# Side-chain replacements in a minibinder against a MutT-like protein

The target, a MutT-like domain protein from Leifsonia xyli subsp. xyli: MQQIPYVTALITDASGRILLGRHTRDQLWGTIGGALKTEEDPRLGLSREVFEELSIEVEVGRLLNAHCGPLTTTTYESGDVVNVLALVYECSMTDPAAALTLDETEISEANWFTEA

The starting binder, 77 residues long: MSEWERALERLLEMYENERSALTLFYLFMIADVLGAMYEIGEKKYGEPSEEAREQYEAIKEVVERVMEELEEEEEER

Backbone model:
């Protein structure tokens, strides 16, 4: 089994909405993040992923959780098993008024959501 | 019932019992992670297993349902 470190951003605005992106690969809404490169610092890697996908800068705050389990495990016809260790960071935009510019090879849509 | 099915049931229960930014985030994080593994893993390991495909479809259905609810609530202001 291989384990892949993955960083993901809980990006909130002042009203408590969260930023989600619709991924081009499957048109499914999800969070902003990605796998870390070899020897990459998690906080710098998360800043890189957010900037690459959305062209915004975020302040990467505290580590909220590290998640690993059956829902982040994928198996392949080859018999290979891959598990993701997801590091969740609290983030906020350094400029709350910055416009998002999407890398459309990765993200087709982005929007702010709140639970009611 | 498999381990991932039990885990999904627990995640949905948490979300429905406590609707918050954090529980909402975790639902969508699972979707992002699984989608990424399909893309990256398929290039390296080939086809996902039948069980992995079932897991991904279950997550997609949940996420699509929750997103529809969120969009309806935004438009009813």
């Amino acid at each position: 089994m291989q384990q892949i470190p993955y960083v993901t951003a809980l990006i909130t605005d002042a009203s408590g909405r969260i930023l989600l992106g619709r991924h081009t690969r499957d048109q499914l809404w999800g969070t902003i993040g990605g796998a870390l490169k070899t020897e990459e610092d998690p906080r710098l890697g998360l800043s890189r992923e957010v900037f690459e996908e959305l062209s915004i800068e975020v302040e990467v705050g505290r580590l909220l959780n590290a998640h690993c389990g059956p829902l982040t495990t994928t198996t392949y016809e080859s018999g290979d098993v891959v598990n993701v260790l997801a590091l969740v960071y609290e983030c906020s935009m350094t400029d709350p008024a910055a416009a998002l510019t999407l890398d459309e090879t990765e993200i087709s849509e982005a929007n702010w959501f709140t639970e009611a | 019932m498999s381990e991932w099915e039990r885990a999904l049931e627990r995640l949905l229960e948490m979300y429905e019992n406590e609707r918050s930014a954090l529980t909402l985030f975790y639902l969508f994080m699972i979707a992002d992670v699984l989608g990424a593994m399909y893309e990256i893993g398929e290039k390296k390991y080939g086809e996902p297993s039948e069980e992995a495909r079932e897991q991904y479809e279950a997550i997609k259905e949940v996420v699509e349902r929750v997103m529809e609810e969120l969009e309806e609530e935004e438009e009813e202001r």

The binder's second helix lies across the target's strands, from Leu10 and Trp29 to Tyr6 and Val84. The loop after it runs alongside target Thr75 to Glu77. Helix 1 rests on target Pro70 and Leu71, and helix 3 passes target Leu28 and Phe113.

All structures here are computed, and all binding effects are predicted from those models rather than measured. Each candidate is compared with the parent sequence, the best design up to that point.

## S49M + E73Y

This candidate is predicted to bind worse. Binder Ser49 ties the loop to target Thr75 through backbone and side-chain hydrogen bonds, whereas methionine only packs there. The added contact of binder Tyr73 with target Thr114 apparently cannot compensate.

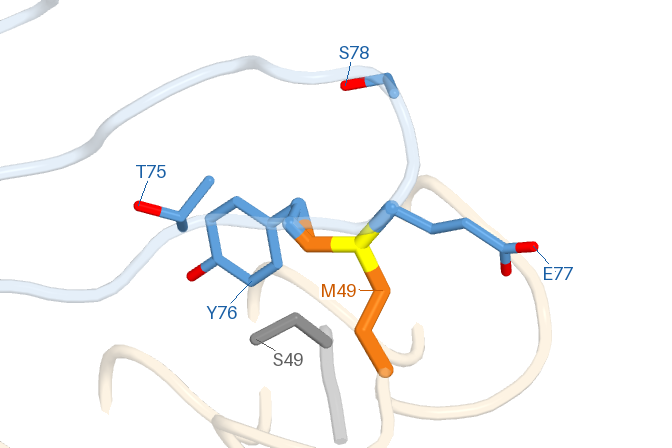
S49M beside target Thr75, Tyr76 and Glu77, with the old side chain gray, the new one orange and target residues blue. Only one of the repeated predictions is pictured each time, with dashes for its possible hydrogen bonds; the text goes by what most predictions agree on, which may be fewer bonds.

## L22I + A31E + L34Q + L70I

Together these replacements are predicted to be deleterious. Binder Gln34 gains hydrogen bonds to the target backbone, but Glu31 brings negative charge close to target Asp26, and Ile70 loses target Phe113. Either could contribute, while binder position 22 stays marginal.

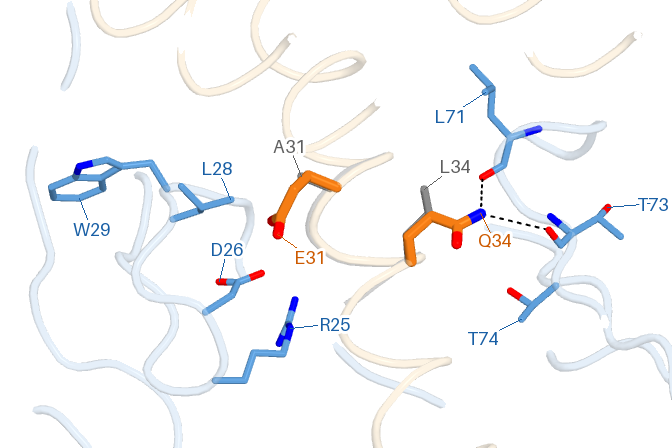
A31E and L34Q with target Asp26, Leu28, Leu71 and Thr73.

## P48D + V63L

The pair gives a predicted loss. Binder Pro48 lies against the ring of target Tyr76, a nonpolar contact that aspartate abandons, and Leu63 only grazes target Leu28. The salt bridge between binder Asp32 and target Arg25 also disappears.

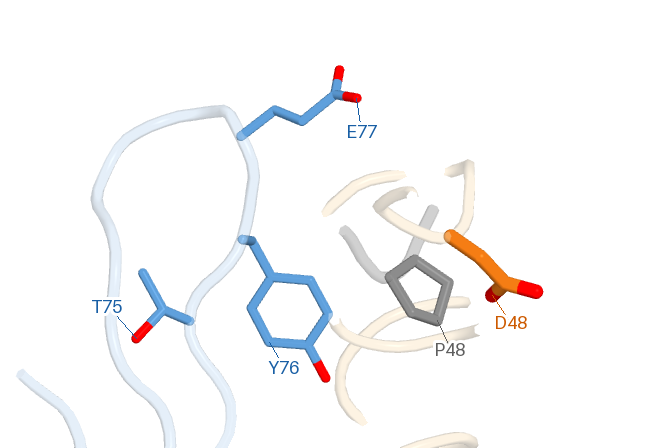
P48D near target Thr75, Tyr76 and Glu77.

## L8E + K60I

The predicted loss here is large. Binder position 8 still skims target Leu71, and position 60 still packs against target Leu28. Some packing by helix 2 is lost, but the contacts do not explain so steep a drop.

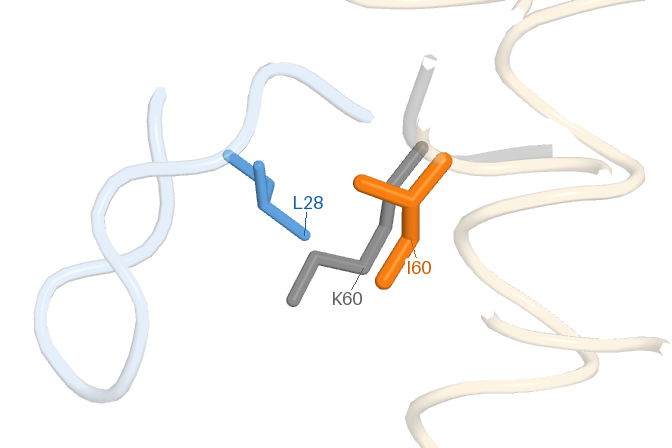
K60I next to target Leu28.

## V33I + M67I

This candidate is a better predicted binder and becomes the parent sequence. Binder Ile33, in helix 2, keeps target Tyr6, Thr72 and Val84 as neighbours, and Ile67, in helix 3, keeps target Trp29 and Phe113. Isoleucine may fill these largely nonpolar sites more snugly, though neither replacement is tested alone.

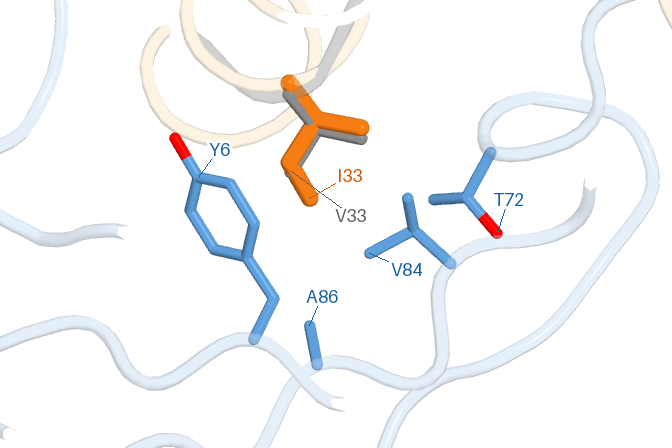
V33I among target Tyr6, Thr72, Val84 and Ala86.

## S20N + L22I + M29A + A36K

These replacements are predicted to weaken binding. Alanine at binder position 29 gives up methionine's packing against target Thr8, His67 and Ala86, probably leaving a gap. Binder Lys36 forms a salt bridge with target Glu53, but Asp32 loses its own with target Arg25. Binder positions 20 and 22 remain peripheral.

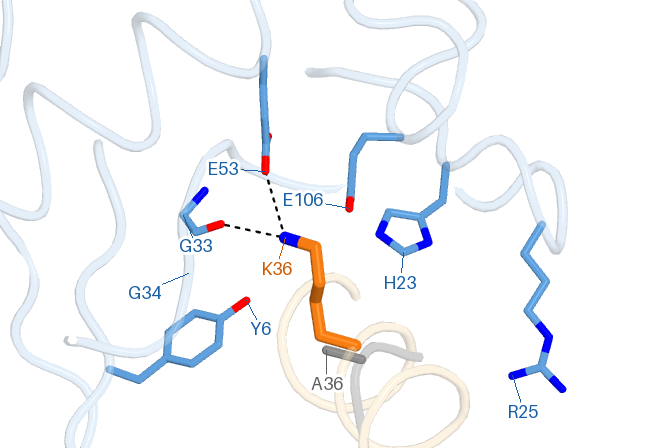
A36K with target Tyr6, His23, Gly33 and Glu53.

## A7E + E74Q

The pair is predicted to be neutral, so the parent sequence stays. Binder Glu7 trades packing on target Pro70 for hydrogen bonds to His67 and the Leu71 backbone, while binder Gln74 reaches the backbone of target Trp112. Such bonds may only repay the cost of displacing water.

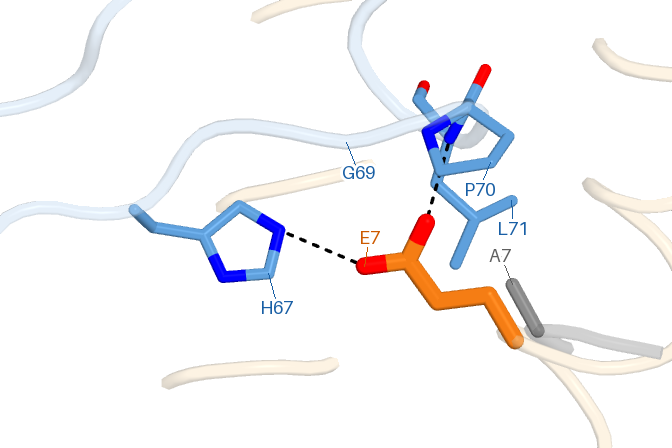
A7E beside target His67, Pro70 and Leu71.

## R19K + L22A + Y26F + L34M

Predicted binding is essentially unchanged. Without its hydroxyl, binder Phe26 cannot hydrogen-bond to target Asn65, while Met34 gains packing on target Leu71. Binder positions 19 and 22 had little contact to lose. The Asn65 bond appears dispensable, or at least possible to offset.

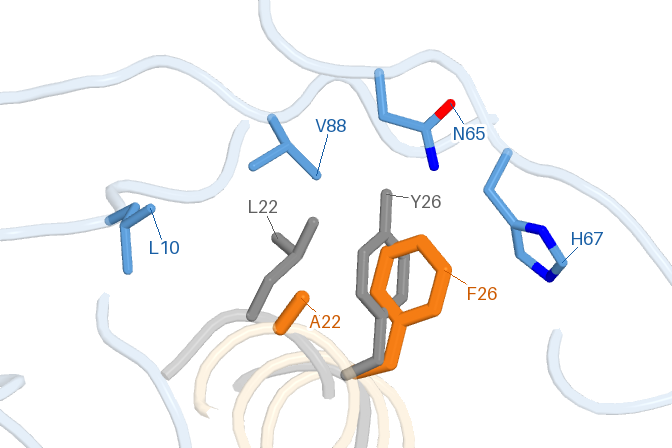
Y26F and L22A with target Leu10, Asn65 and His67.

## F25A + E39T + I40E + E47P

This set is predicted to be beneficial, and all of it passes into the parent sequence. Binder Ala25 keeps only target Leu10 from the phenylalanine's broad footprint, yet nearby binder residues 21, 22 and 24 gain packing, so the helix may seat better without the ring. As Thr39 withdraws from target Arg25, binder Glu40 forms a salt bridge with it, despite nearby target Glu106. Binder Pro47 preserves the backbone hydrogen bond to target Glu77 and may stiffen the loop. The credit cannot be divided among them.

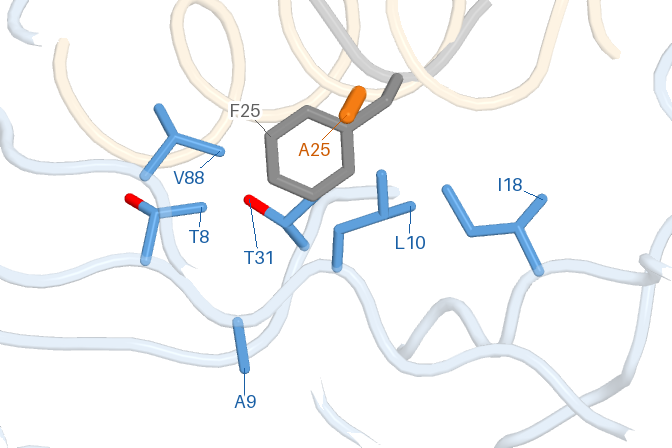
F25A with target Thr8, Leu10, Thr31 and Val88.

## E3D + Y26A + A31L + R77L

The candidate is predicted to bind far worse. Binder Ala26 leaves target Asn65, and Leu77 loses arginine's contacts with target Thr114 and Ala116. Binder Asp3 keeps target Pro70, and Leu31 packs on target Leu28. Since Y26F also dropped the Asn65 bond without a predicted penalty, losing the ring or crowding position 31 seems a likelier cause.

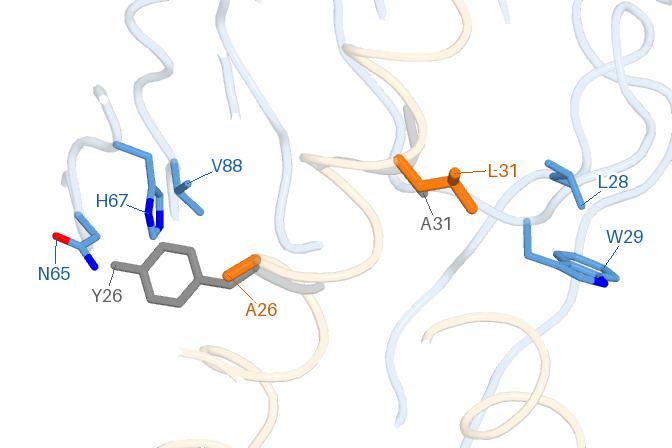
A31L and Y26A with target Leu28, Trp29, Asn65 and His67.

## M29V + M37R

Replacing both methionines is a predicted loss. Binder Val29 touches target Thr8 but falls short of His67 and Ala86. Binder Arg37 keeps the backbone bond to target Tyr76 but loses Val84. Long, uncharged side chains seem better suited to this face of the sheet.

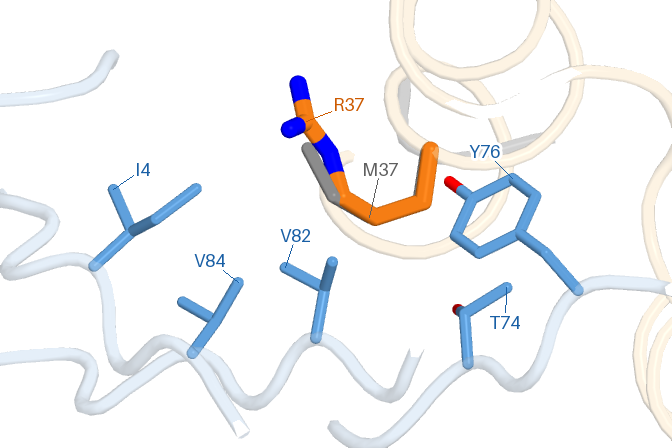
M37R near target Thr74, Tyr76 and Val84.

## A7G + R19E + L22I + E40D

This is a poorer predicted binder. Binder Asp40, a methylene shorter than glutamate, no longer reaches target Arg25. Binder Gly7 sheds most of its contact with target Pro70 and Leu71, and may loosen helix 1. Binder Ile22 retains target Leu64, and Glu19 adds packing on target Ala116.

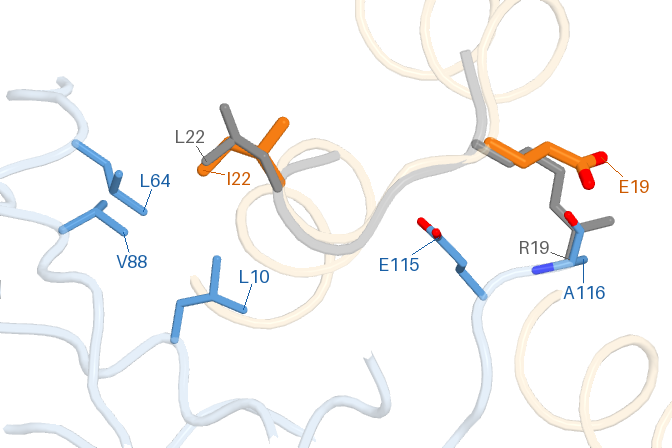
L22I and R19E with target Leu10, Leu64, Glu115 and Ala116.

## D32S + G35K + P48R + R77K

The combination is predicted to be deleterious. Binder Ser32 bonds to the target Thr31 backbone but forfeits aspartate's network with Tyr6, His23 and Arg25. Binder Lys35 pairs with target Glu106, yet the Glu40 salt bridge to target Arg25 is lost. In the binder, Arg48 still packs on target Tyr76, whereas Lys77 scarcely reaches the target's tail.

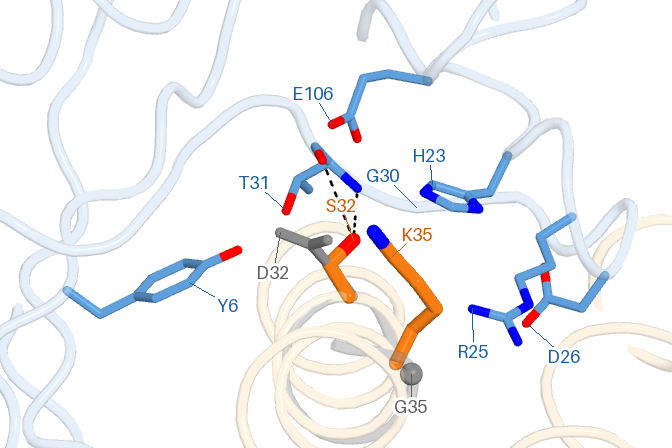
D32S and G35K with target Tyr6, His23, Arg25, Thr31 and Glu106.

## L22F + Y26H + E42V + K60W

These replacements are predicted to be neutral. Binder His26 keeps the hydrogen bond to target Asn65, Phe22 extends toward that same residue, and Trp60 covers target Asp26 and Leu28. Binder Val42 makes no lasting contact. Positions 22 and 60 appear to accept bulk without benefiting from it.

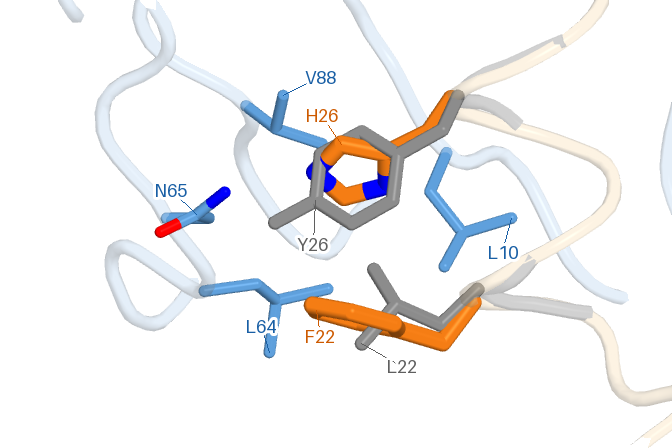
Y26H and L22F with target Leu64, Asn65 and Val88.

## A21V + L24E + F28E + S49N

The candidate is predicted to bind worse, although binder Val21 broadens its packing. Binder Glu28 loses target Trp29 and puts a carboxylate against target Leu20, probably a poor substitute for an aromatic ring. Binder Glu24 makes only glancing contacts, and Asn49 keeps the backbone pairing with target Thr75 but loses serine's side-chain bonds.

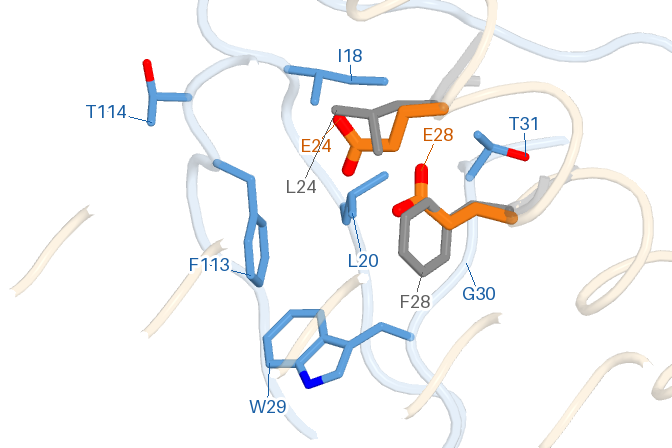
F28E and L24E with target Ile18, Leu20, Trp29 and Phe113.

## D32N + Y56L + K60R + E71K

No clear change in binding is predicted. Binder Asn32 loses the salt bridge but still hydrogen-bonds to target His23 and Arg25, suggesting that these bonds matter more than the charge. Binder Leu56 releases target Asp26, whose backbone binder Arg60 picks up. Binder Lys71 stays at the margin.

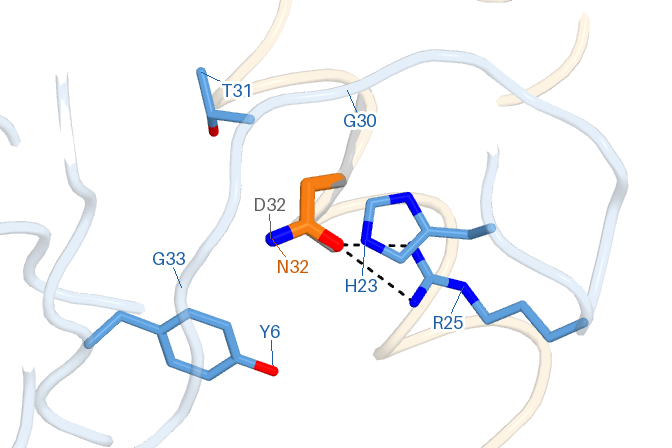
D32N with target Tyr6, His23 and Arg25.

## G35Y + Y45K + P48K + V63L

The result is a predicted loss. Binder Tyr35 settles against target His23, Arg25 and Asp26, apparently displacing binder Asp32 from Arg25. Binder Lys45 exchanges a hydrogen bond to target Gln2 for a salt bridge with Asp80. Binder Lys48 and Leu63 keep their packing partners.

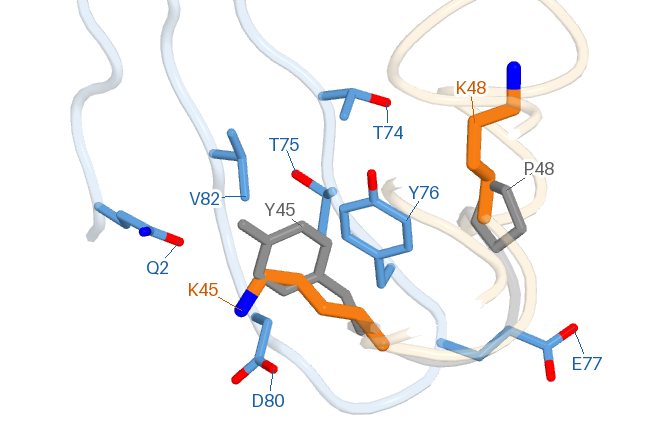
Y45K and P48K with target Gln2, Tyr76, Asp80 and Val82.

## E54R + K60R

This pair is predicted to be neutral. Binder position 54 has no lasting target contact with either charge. Binder Arg60 again bonds to the target Asp26 backbone while packing on Leu28, with no evident benefit.

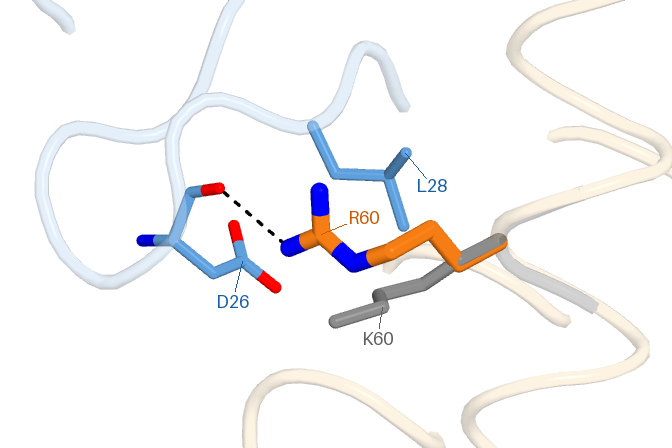
K60R beside target Asp26 and Leu28.

## The resulting design

The best predicted binder carries F25A + V33I + E39T + I40E + E47P + M67I. It is predicted to bind better than the starting design, and its interface is modelled with confidence.

Its sequence: MSEWERALERLLEMYENERSALTLAYLFMIADILGAMYTEGEKKYGPPSEEAREQYEAIKEVVERVIEELEEEEEER

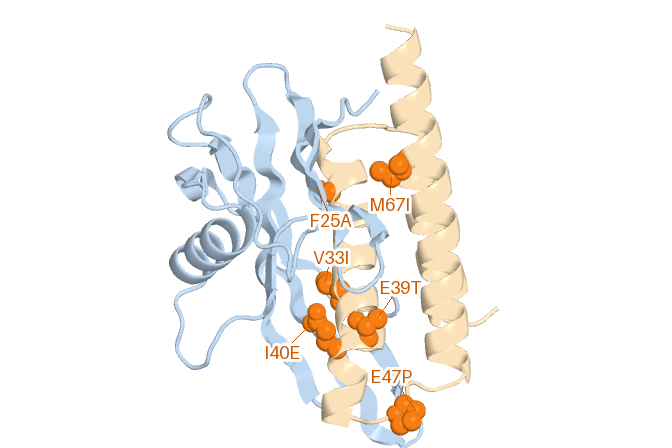
The final complex, with the target pale blue, the binder pale orange and side chains that differ from the start as orange spheres.

## What the target wants

Because the replacements came in groups, these preferences are inferences. The predictions favor a nonpolar core along binder helix 2: Phe28 against target Leu20 and Trp29, with Met29, Ile33 and Met37 on the sheet. Position 25 can be small, and position 26 accepts several aromatic rings. In helix 3, Ile67 suits target Trp29 and Phe113.

Around target His23 and Arg25, the models favor aspartate or asparagine at binder position 32 and the reach of glutamate at 40. Along target Thr75 to Glu77, they favor the binder's Pro47, Pro48 and hydrogen-bonding Ser49.

The predictions argue against shortening Met29, charging the core, or enlarging binder positions 31, 35 and 36 near the polar network. Extra contacts at the rim bring no predicted gain on their own.